Designing a minibinder against a YbaB/EbfC family protein

The problem at this site is to cover a flat, water-repelling patch while accommodating the charges around it. The target, a YbaB/EbfC DNA-binding family protein from Halobacteriales, presents alanines and leucines, mostly on two helices, bordered by arginine, lysine, glutamate and a short loop. The structures and binding changes described here are a computational model's predictions, not observations.

Target sequence: MHGNTPHAGPEDGPVELEPEERRALRSDLAAVTNEARALLPDGYLVGGEIVEGTDGPAGTVAVRPPVGAVVSVDLSGEATTAELARHLAAAAALETKRNSGTVDQRAR

Starting binder, 64 residues: MEKEKYKKLFFLAVDFAEKAFKDYGDRIPFIEEFLETLQKYAKDIGEEEARELMKKLYERYLNQ

Predicted starting complex, target first:
């Protein structure tokens, strides 16, 4: 059978992470996700994923607040998971405040 | 520190930052530093102590 790969390989595709790097990325995603969930009340949905970045695959953790837009952070090599989780939680909480009618027209 | 009390203090800091800073970009670092302080020195502080911490952090911001 001369049908080798019927689908061209992704040799020109995104840069692949080494297995150790991918494992570390998944671990960091989980840590940021869990730490952000611990800071936020129920109603905030936190999730992480590996996405295609400018320099190859990168991790992103996002929060969907109860109101307002989704906020996200990228897992860069400079910030710790705790720093990223605090940033994400702060941004998500501020997003909720901005979108919940901040002019004190509603009962709190 | 109890989980619910911790979250209450967090949202007090968010409220403080929203009222104290006009720029969204300044609110984020303030809240981050407050949370870091609580996490690293996670003593059982009350609401009054937390507001004092917020005031001290804000005064540092004003003095930079």
């Amino acid at each position: 059978m001369h049908g080798n790969t019927p689908h061209a390989g992704p040799e020109d595709g995104p840069v692949e992470l080494e297995p150790e790097e991918r494992r570390a990325l998944r671990s960091d995603l989980a840590a940021v996700t869990n730490e952000a969930r611990a800071l936020l009340p129920d109603g905030y949905l936190v999730g992480g994923e590996i996405v295609e970045g400018t320099d190859g695959p990168a991790g992103t953790v996002a929060v969907r607040p109860p109101v307002g837009a989704v906020v996200s952070v990228d897992l860069s090599g400079e910030a710790t998971t705790a720093e990223l989780a605090r940033h994400l939680a702060a941004a998500a909480a501020l997003e909720t405040k901005r979108n919940s009618g901040t002019v004190d027209q509603r009962a709190r | 520190m109890e989980k619910e009390k911790y979250k209450k203090l967090f949202f007090l800091a968010v409220d403080f930052a929203e009222k104290a800073f006009k720029d969204y970009g300044d609110r984020i670092p303030f809240i981050e530093e407050f949370l870091e302080t609580l996490q690293k020195y996670a003593k059982d502080i009350g609401e009054e102590e937390a507001r004092e911490l917020m005031k001290k952090l804000y005064e540092r911001y004003l003095n930079q």

The binder lays its first two helices against this patch. Each step edits the parent sequence, meaning the best design so far, and is compared with it. Edits always refer to binder residues.

Step 1 is p.Glu32Val, in the second helix, where the glutamate rests against target Arg86 and His87 and hydrogen-bonds to the histidine. Predicted binding is essentially unchanged, and the parent stays. Valine touches both residues without making the hydrogen bond, which suggests that the bond is dispensable.

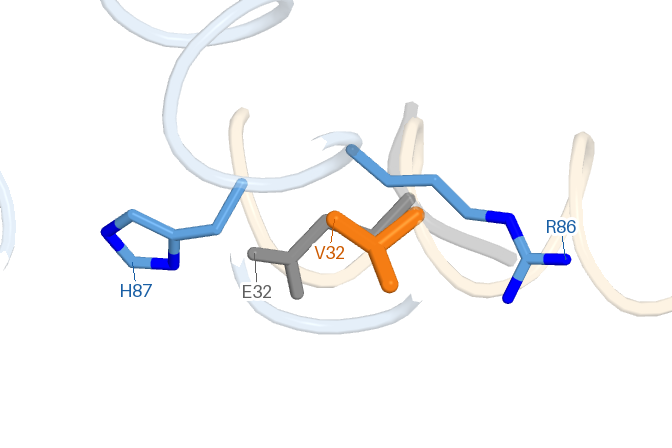
p.Glu32Val beside target Arg86 and His87, with the old side chain gray, the new one orange and target residues blue. Here and below, any dashes link polar atoms that lie close in one sampled model; the description keeps to bonds found in a majority of the models.

Step 2 combines p.Ile31Pro + p.Glu32His. Ile31 covers target Ala90 and Leu94, while Glu32 meets Arg86 and His87. The variant is predicted to bind far worse and is dropped. It has no reliable placement on the target. Proline lacks the backbone NH that a helix needs, making it a plausible cause, but the histidine may contribute.

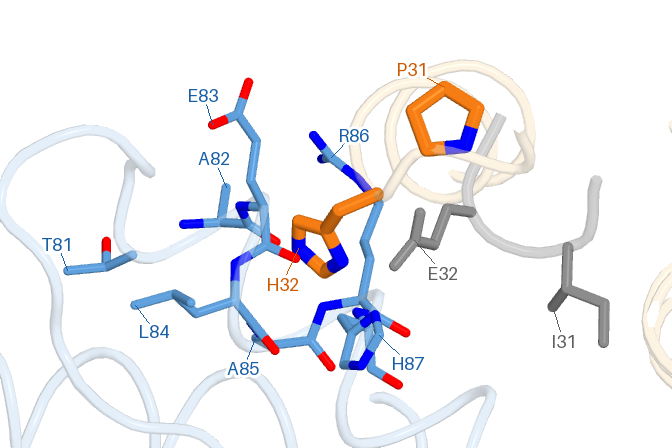
p.Ile31Pro + p.Glu32His overlaid on the parent's pose, near target residues Thr81 to His87.

Step 3 makes p.Phe10Tyr + p.Glu32Asp. Phe10, on the first helix, sits among target Leu39, Leu40, Ala89, Ala90 and Ala93; Glu32 still bonds to His87. This pair is predicted to bind much worse and is discarded. No dependable complex emerges. Burying a hydroxyl among nonpolar groups could be costly, and aspartate is a poor helix former, so either edit could be responsible.

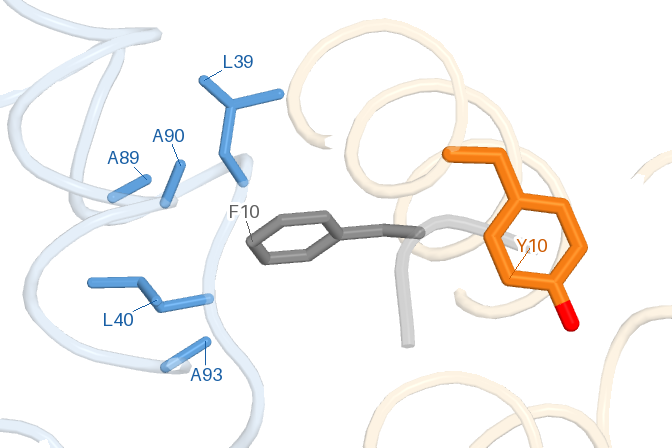
p.Phe10Tyr among target Leu39, Leu40, Ala89, Ala90 and Ala93.

Step 4 introduces p.Phe11Trp, at a first-helix position touching target Pro41, Tyr44 and Ala93. The model predicts far worse binding, so phenylalanine remains. The variant's position on the target is uncertain. The larger ring may be hard to accommodate in this particular parent, though no contacts are available to show it.

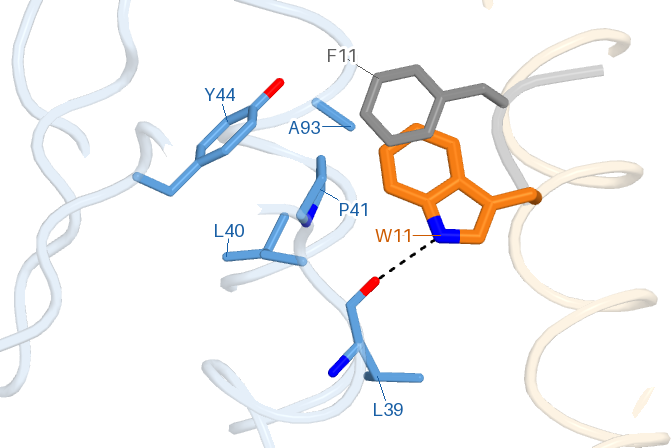
p.Phe11Trp beside target Leu39, Leu40, Pro41, Tyr44 and Ala93.

Step 5 pairs p.Phe10Tyr + p.Ile28Trp. Phe10 occupies its leucine and alanine hollow, and Ile28, on the second helix, lies over target His87, Ala90, Ala91 and Leu94. Together the edits are predicted to bind far worse, and neither is kept. There is no trustworthy bound arrangement. Both enlarge closely surrounded side chains, so crowding is plausible, but their effects cannot be separated.

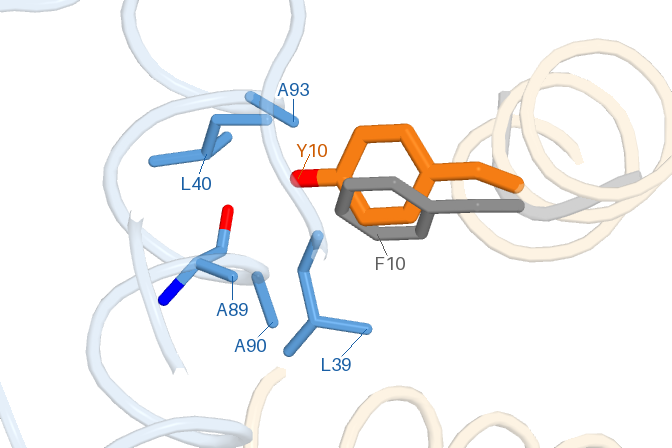
p.Phe10Tyr overlaid on the parent's pose, with target Leu39, Leu40, Ala89, Ala90 and Ala93.

Step 6 applies p.Ile28Gly, removing the side chain that spans target His87, Ala90, Ala91 and Leu94. Much worse binding is predicted, and Ile28 stays. The model cannot place this variant with confidence. Glycine probably leaves the nonpolar patch uncovered while also loosening the binder's helix.

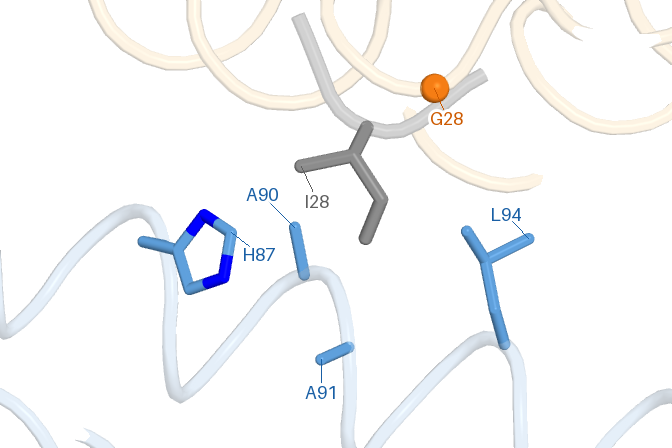
p.Ile28Gly overlaid on the parent's pose, facing target His87, Ala90, Ala91 and Leu94.

Step 7 joins p.Lys7Arg + p.Glu32Val. Lys7, on the first helix, touches target Leu39, Leu40 and Pro41 and hydrogen-bonds to the Leu40 backbone; Glu32 contacts Arg86 and His87. The variant is predicted to bind better and becomes the parent sequence. Arg7 bonds to the backbone of target Arg37, Ala38 and Leu40, while Val32 leans on Arg86. Since valine alone was neutral, arginine is the likely source of the gain. Its branched tip can donate hydrogen bonds to several carbonyls left exposed where the target's helix ends.

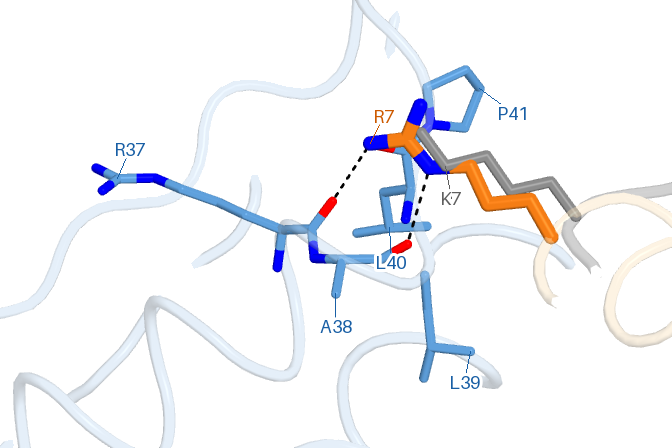
p.Lys7Arg beside the target segment from Arg37 to Pro41.

Step 8 is p.Arg27Gln, at a second-helix position resting on target Leu94. This design is predicted to bind better, and the edit is carried forward. Glutamine keeps the leucine contact, and nearby binder Tyr24 gains hydrogen bonds to the side chain and backbone of target Glu95. Removing a positive charge near target Lys97 and Arg98 may ease repulsion and let this end of the binder settle.

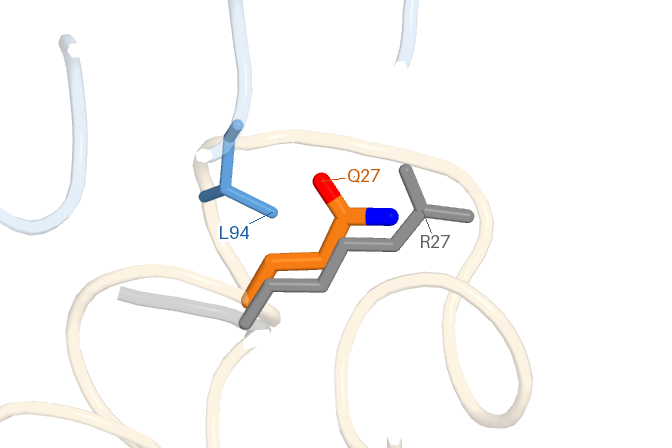
p.Arg27Gln next to target Leu94.

Step 9 brings together p.Glu18Asp + p.Tyr41Leu. Glu18, on the first helix, touches target Lys97, whereas binder Tyr41, on the second, has no lasting contact with the target. The pair is predicted to bind far worse and is set aside. Asp18 still reaches Lys97 and Leu41 stays clear of the target, so these contacts do not explain the loss.

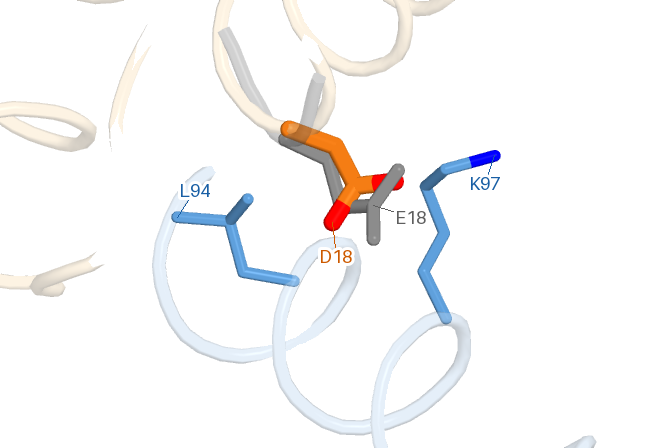
p.Glu18Asp near target Leu94 and Lys97.

Step 10 takes p.Glu18Asp alone, shortening the acid that lies against target Lys97. Predicted binding stays about level, and the parent is retained. Aspartate preserves both the contact and the charge. The previous loss therefore points to p.Tyr41Leu, alone or in combination, perhaps because the tyrosine supports the binder's own fold.

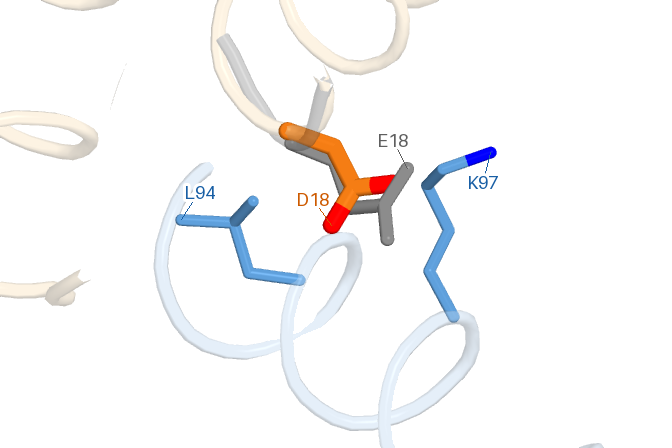
p.Glu18Asp as a single edit, with target Leu94 and Lys97.

Step 11 makes p.Leu35Ile, where the second-helix leucine bridges target Leu39 and Arg86. The isomer is predicted to bind worse, so leucine stays. Isoleucine touches the same residues. Elsewhere, binder Ile28 loses target Ala90, Tyr24 loses its bond to the Glu95 backbone, and Phe11 gains Tyr44. Branching closer to the backbone may fit less comfortably here, though these small shifts do not establish a cause.

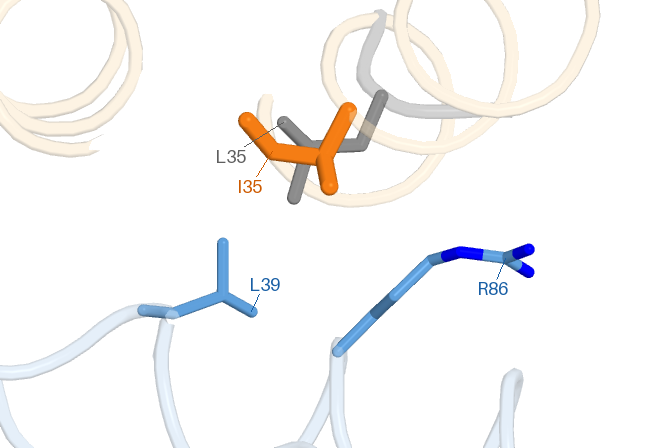
p.Leu35Ile between target Leu39 and Arg86.

Step 12 combines p.Val14Tyr + p.Glu18Tyr, one turn apart on the first helix. Val14 nestles against target Ala93, Leu94 and Lys97, and Glu18 also meets Lys97. The prediction is for far worse binding, and both edits are dropped. No convincing bound structure results. A ring may be too large for the valine's space, and losing an acid beside the lysine could add to the cost.

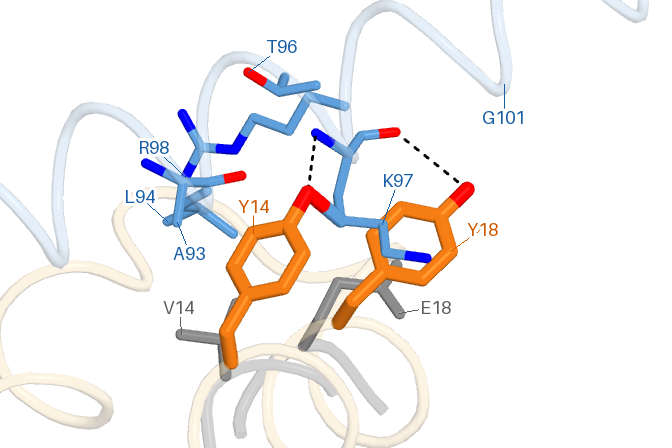
p.Val14Tyr + p.Glu18Tyr near target Ala93, Leu94, Lys97 and Arg98.

Step 13 applies p.Arg7Lys to the arginine that bonds to the backbone of target Arg37, Ala38 and Leu40 and lies along Leu39 and Leu40. The reversion is predicted to bind worse, and arginine is retained. Lysine touches Leu39 but keeps only the Leu40 hydrogen bond. Both side chains are positive, so arginine's advantage probably lies in bonding to several backbone groups at once.

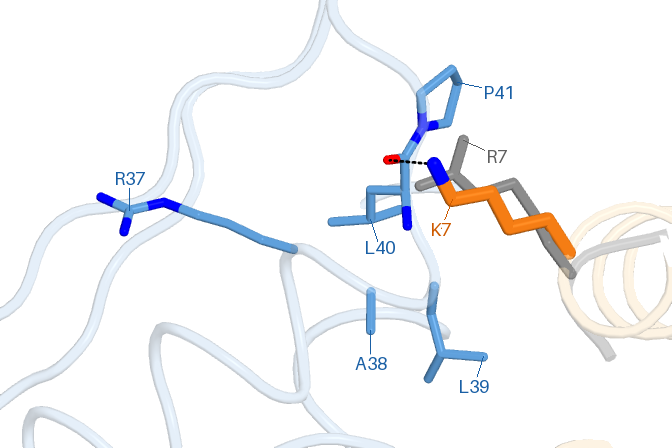
p.Arg7Lys beside target Arg37, Ala38, Leu39, Leu40 and Pro41.

Step 14 introduces p.Val14Ile, adding one carbon to the side chain facing target Ala93, Leu94 and Lys97. The model predicts comparable binding, leaving the parent in place. Isoleucine keeps those contacts and also reaches Ala90, while binder Glu36 loses touch with target Arg86. There seems to be room for modest growth, but no reward for it.

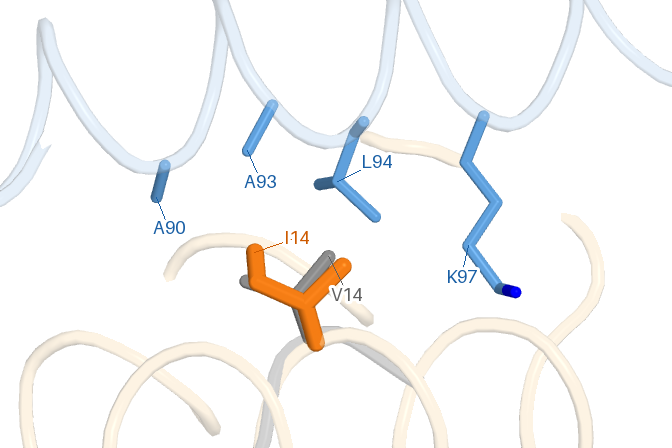
p.Val14Ile among target Ala90, Ala93, Leu94 and Lys97.

Step 15 is p.Tyr6Asp, early in the first helix, where the ring lies on target Leu39. This variant is predicted to bind much worse and is not kept. Aspartate makes no persistent contact with the target. A short, charged side chain presumably cannot shield the leucine as the ring does.

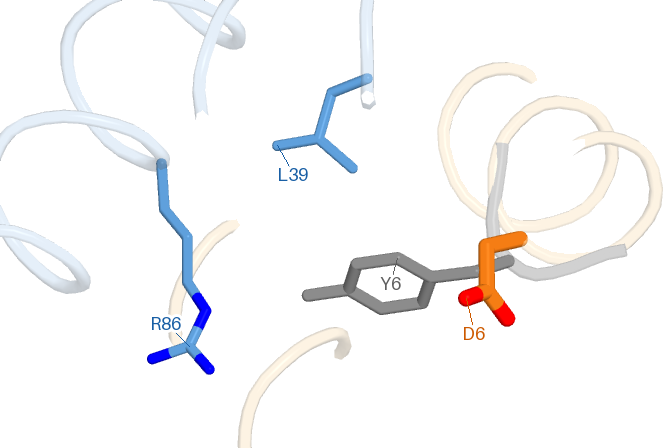
p.Tyr6Asp near target Leu39 and Arg86.

Step 16 pairs p.Phe11Trp + p.Ala42Gly. In the present parent, neither Phe11 nor Ala42, a residue in a binder loop, touches the target consistently. Predicted binding is about the same, so the parent stands. Trp11 contacts target Pro41, Tyr44 and Ala93 and hydrogen-bonds to the Leu39 backbone, while Gly42 stays away. The contrast with step 4 suggests that tolerance for tryptophan depends on context, whether the glycine or the edits adopted since.

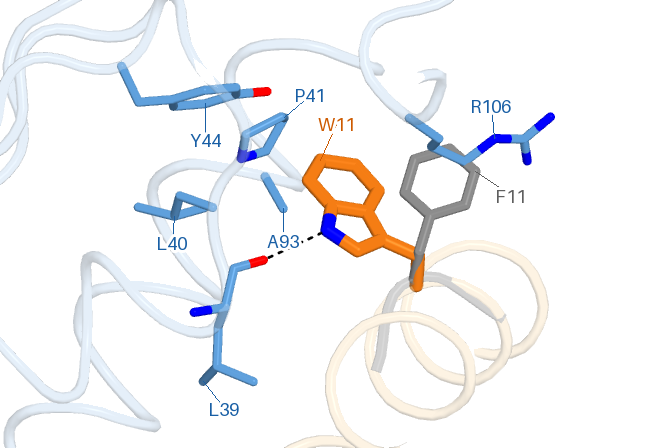
p.Phe11Trp with target Leu39, Leu40, Pro41, Tyr44, Ala93 and Arg106.

Step 17 makes p.Tyr6Phe, taking the hydroxyl off the ring that covers target Leu39. There is little change in predicted binding, and tyrosine stays. Phenylalanine keeps the leucine contact, suggesting that the ring is what counts. Binder Gln27 gains a hydrogen bond to target Arg98, and the Tyr24 and Ile28 contacts lost in step 11 disappear here too, so those two may matter little by themselves.

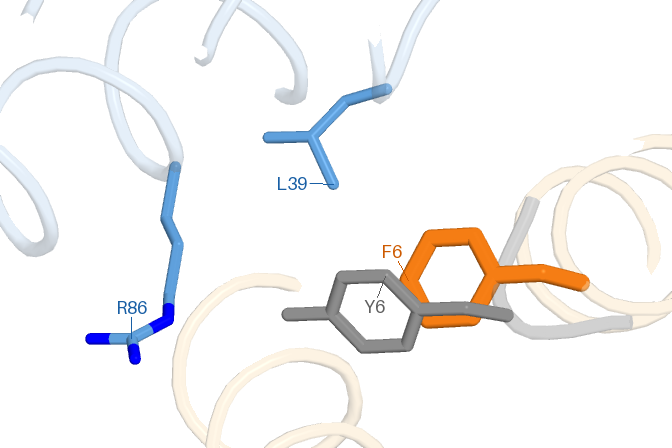
p.Tyr6Phe near target Leu39 and Arg86.

Step 18 applies p.Glu36Pro in the second helix, where the glutamate touches target Arg86 but also sits near the like-charged Glu83. Binding is predicted to be worse, and the edit is discarded. Proline still touches Arg86, and the binder's Val32 backbone gains a hydrogen bond to it, but Ile31 loses target Leu94. Distortion of the helix probably outweighs any relief from removing the like charge.

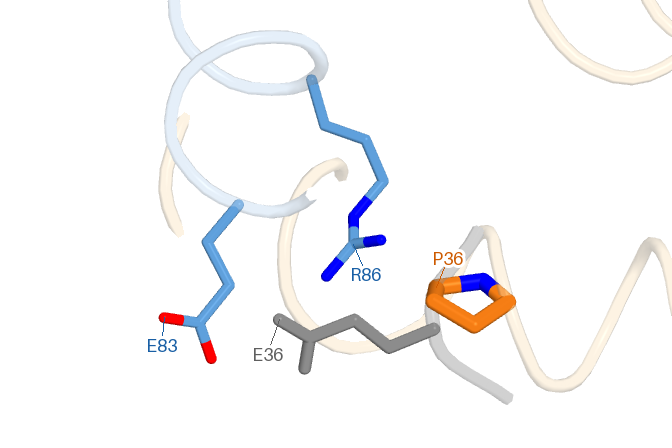
p.Glu36Pro beside target Glu83 and Arg86.

Step 19 combines p.Ile28Val + p.Leu35Pro. Ile28 covers target His87, Ala90, Ala91 and Leu94, and Leu35 spans Leu39 and Arg86. The pair is predicted to bind far worse, so the parent is unchanged. The model finds no reliable way to seat it. Proline within the helix is the stronger suspect, although the smaller valine may also weaken the packing.

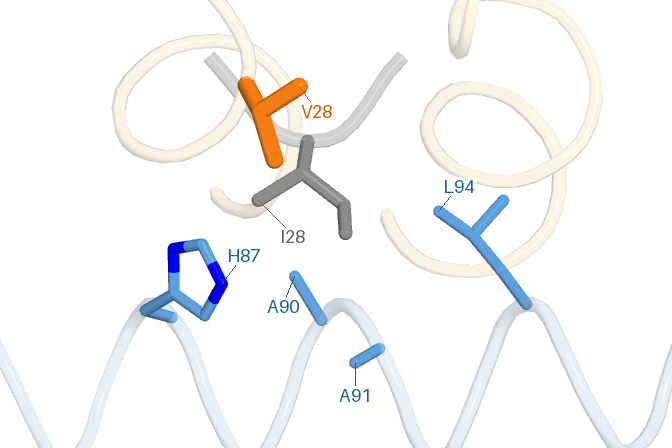
p.Ile28Val overlaid on the parent's pose, facing target His87, Ala90, Ala91 and Leu94.

The best design overall is the one from step 8, carrying p.Lys7Arg + p.Arg27Gln + p.Glu32Val. It is predicted to bind far better than the starting binder, and its interface is modelled with confidence.

Final binder: MEKEKYRKLFFLAVDFAEKAFKDYGDQIPFIVEFLETLQKYAKDIGEEEARELMKKLYERYLNQ

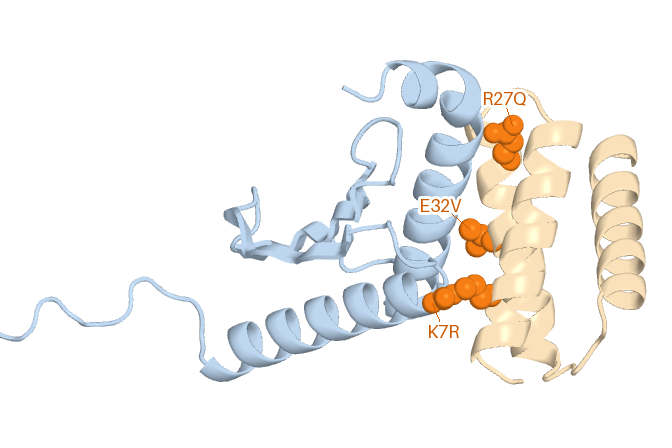
The final complex, with the target pale blue, the binder pale orange and side chains that differ from the start shown as orange spheres.

Against this target, the predictions favor a closely fitted nonpolar center with polar contacts at its edges. Binder Phe10, Val14, Ile28, Ile31 and Leu35 cover target Leu39, Leu94 and the alanines of the helix opposite. Position 14 accepts valine or isoleucine, position 35 prefers leucine to isoleucine, and position 6 is served by either tyrosine or phenylalanine over target Leu39.

At the edges, the predictions favor arginine at binder position 7, bonding to the target backbone around Arg37 to Leu40, and glutamine over arginine at 27, with Tyr24 reaching target Glu95. Binder Asp15 forms a salt bridge with target Lys97 and Gln39 bonds to Arg86, though neither was edited. Position 18 tolerates either acid, and position 32 takes valine as readily as glutamate.

The predictions argue against proline in the second helix, glycine at 28 and aspartate at 6. Bulkier side chains at 10, 14 and 28 and replacement of binder Tyr41 also look risky, although that evidence comes from paired edits. Tryptophan at 11 adds contacts in one context but brings no predicted gain in either.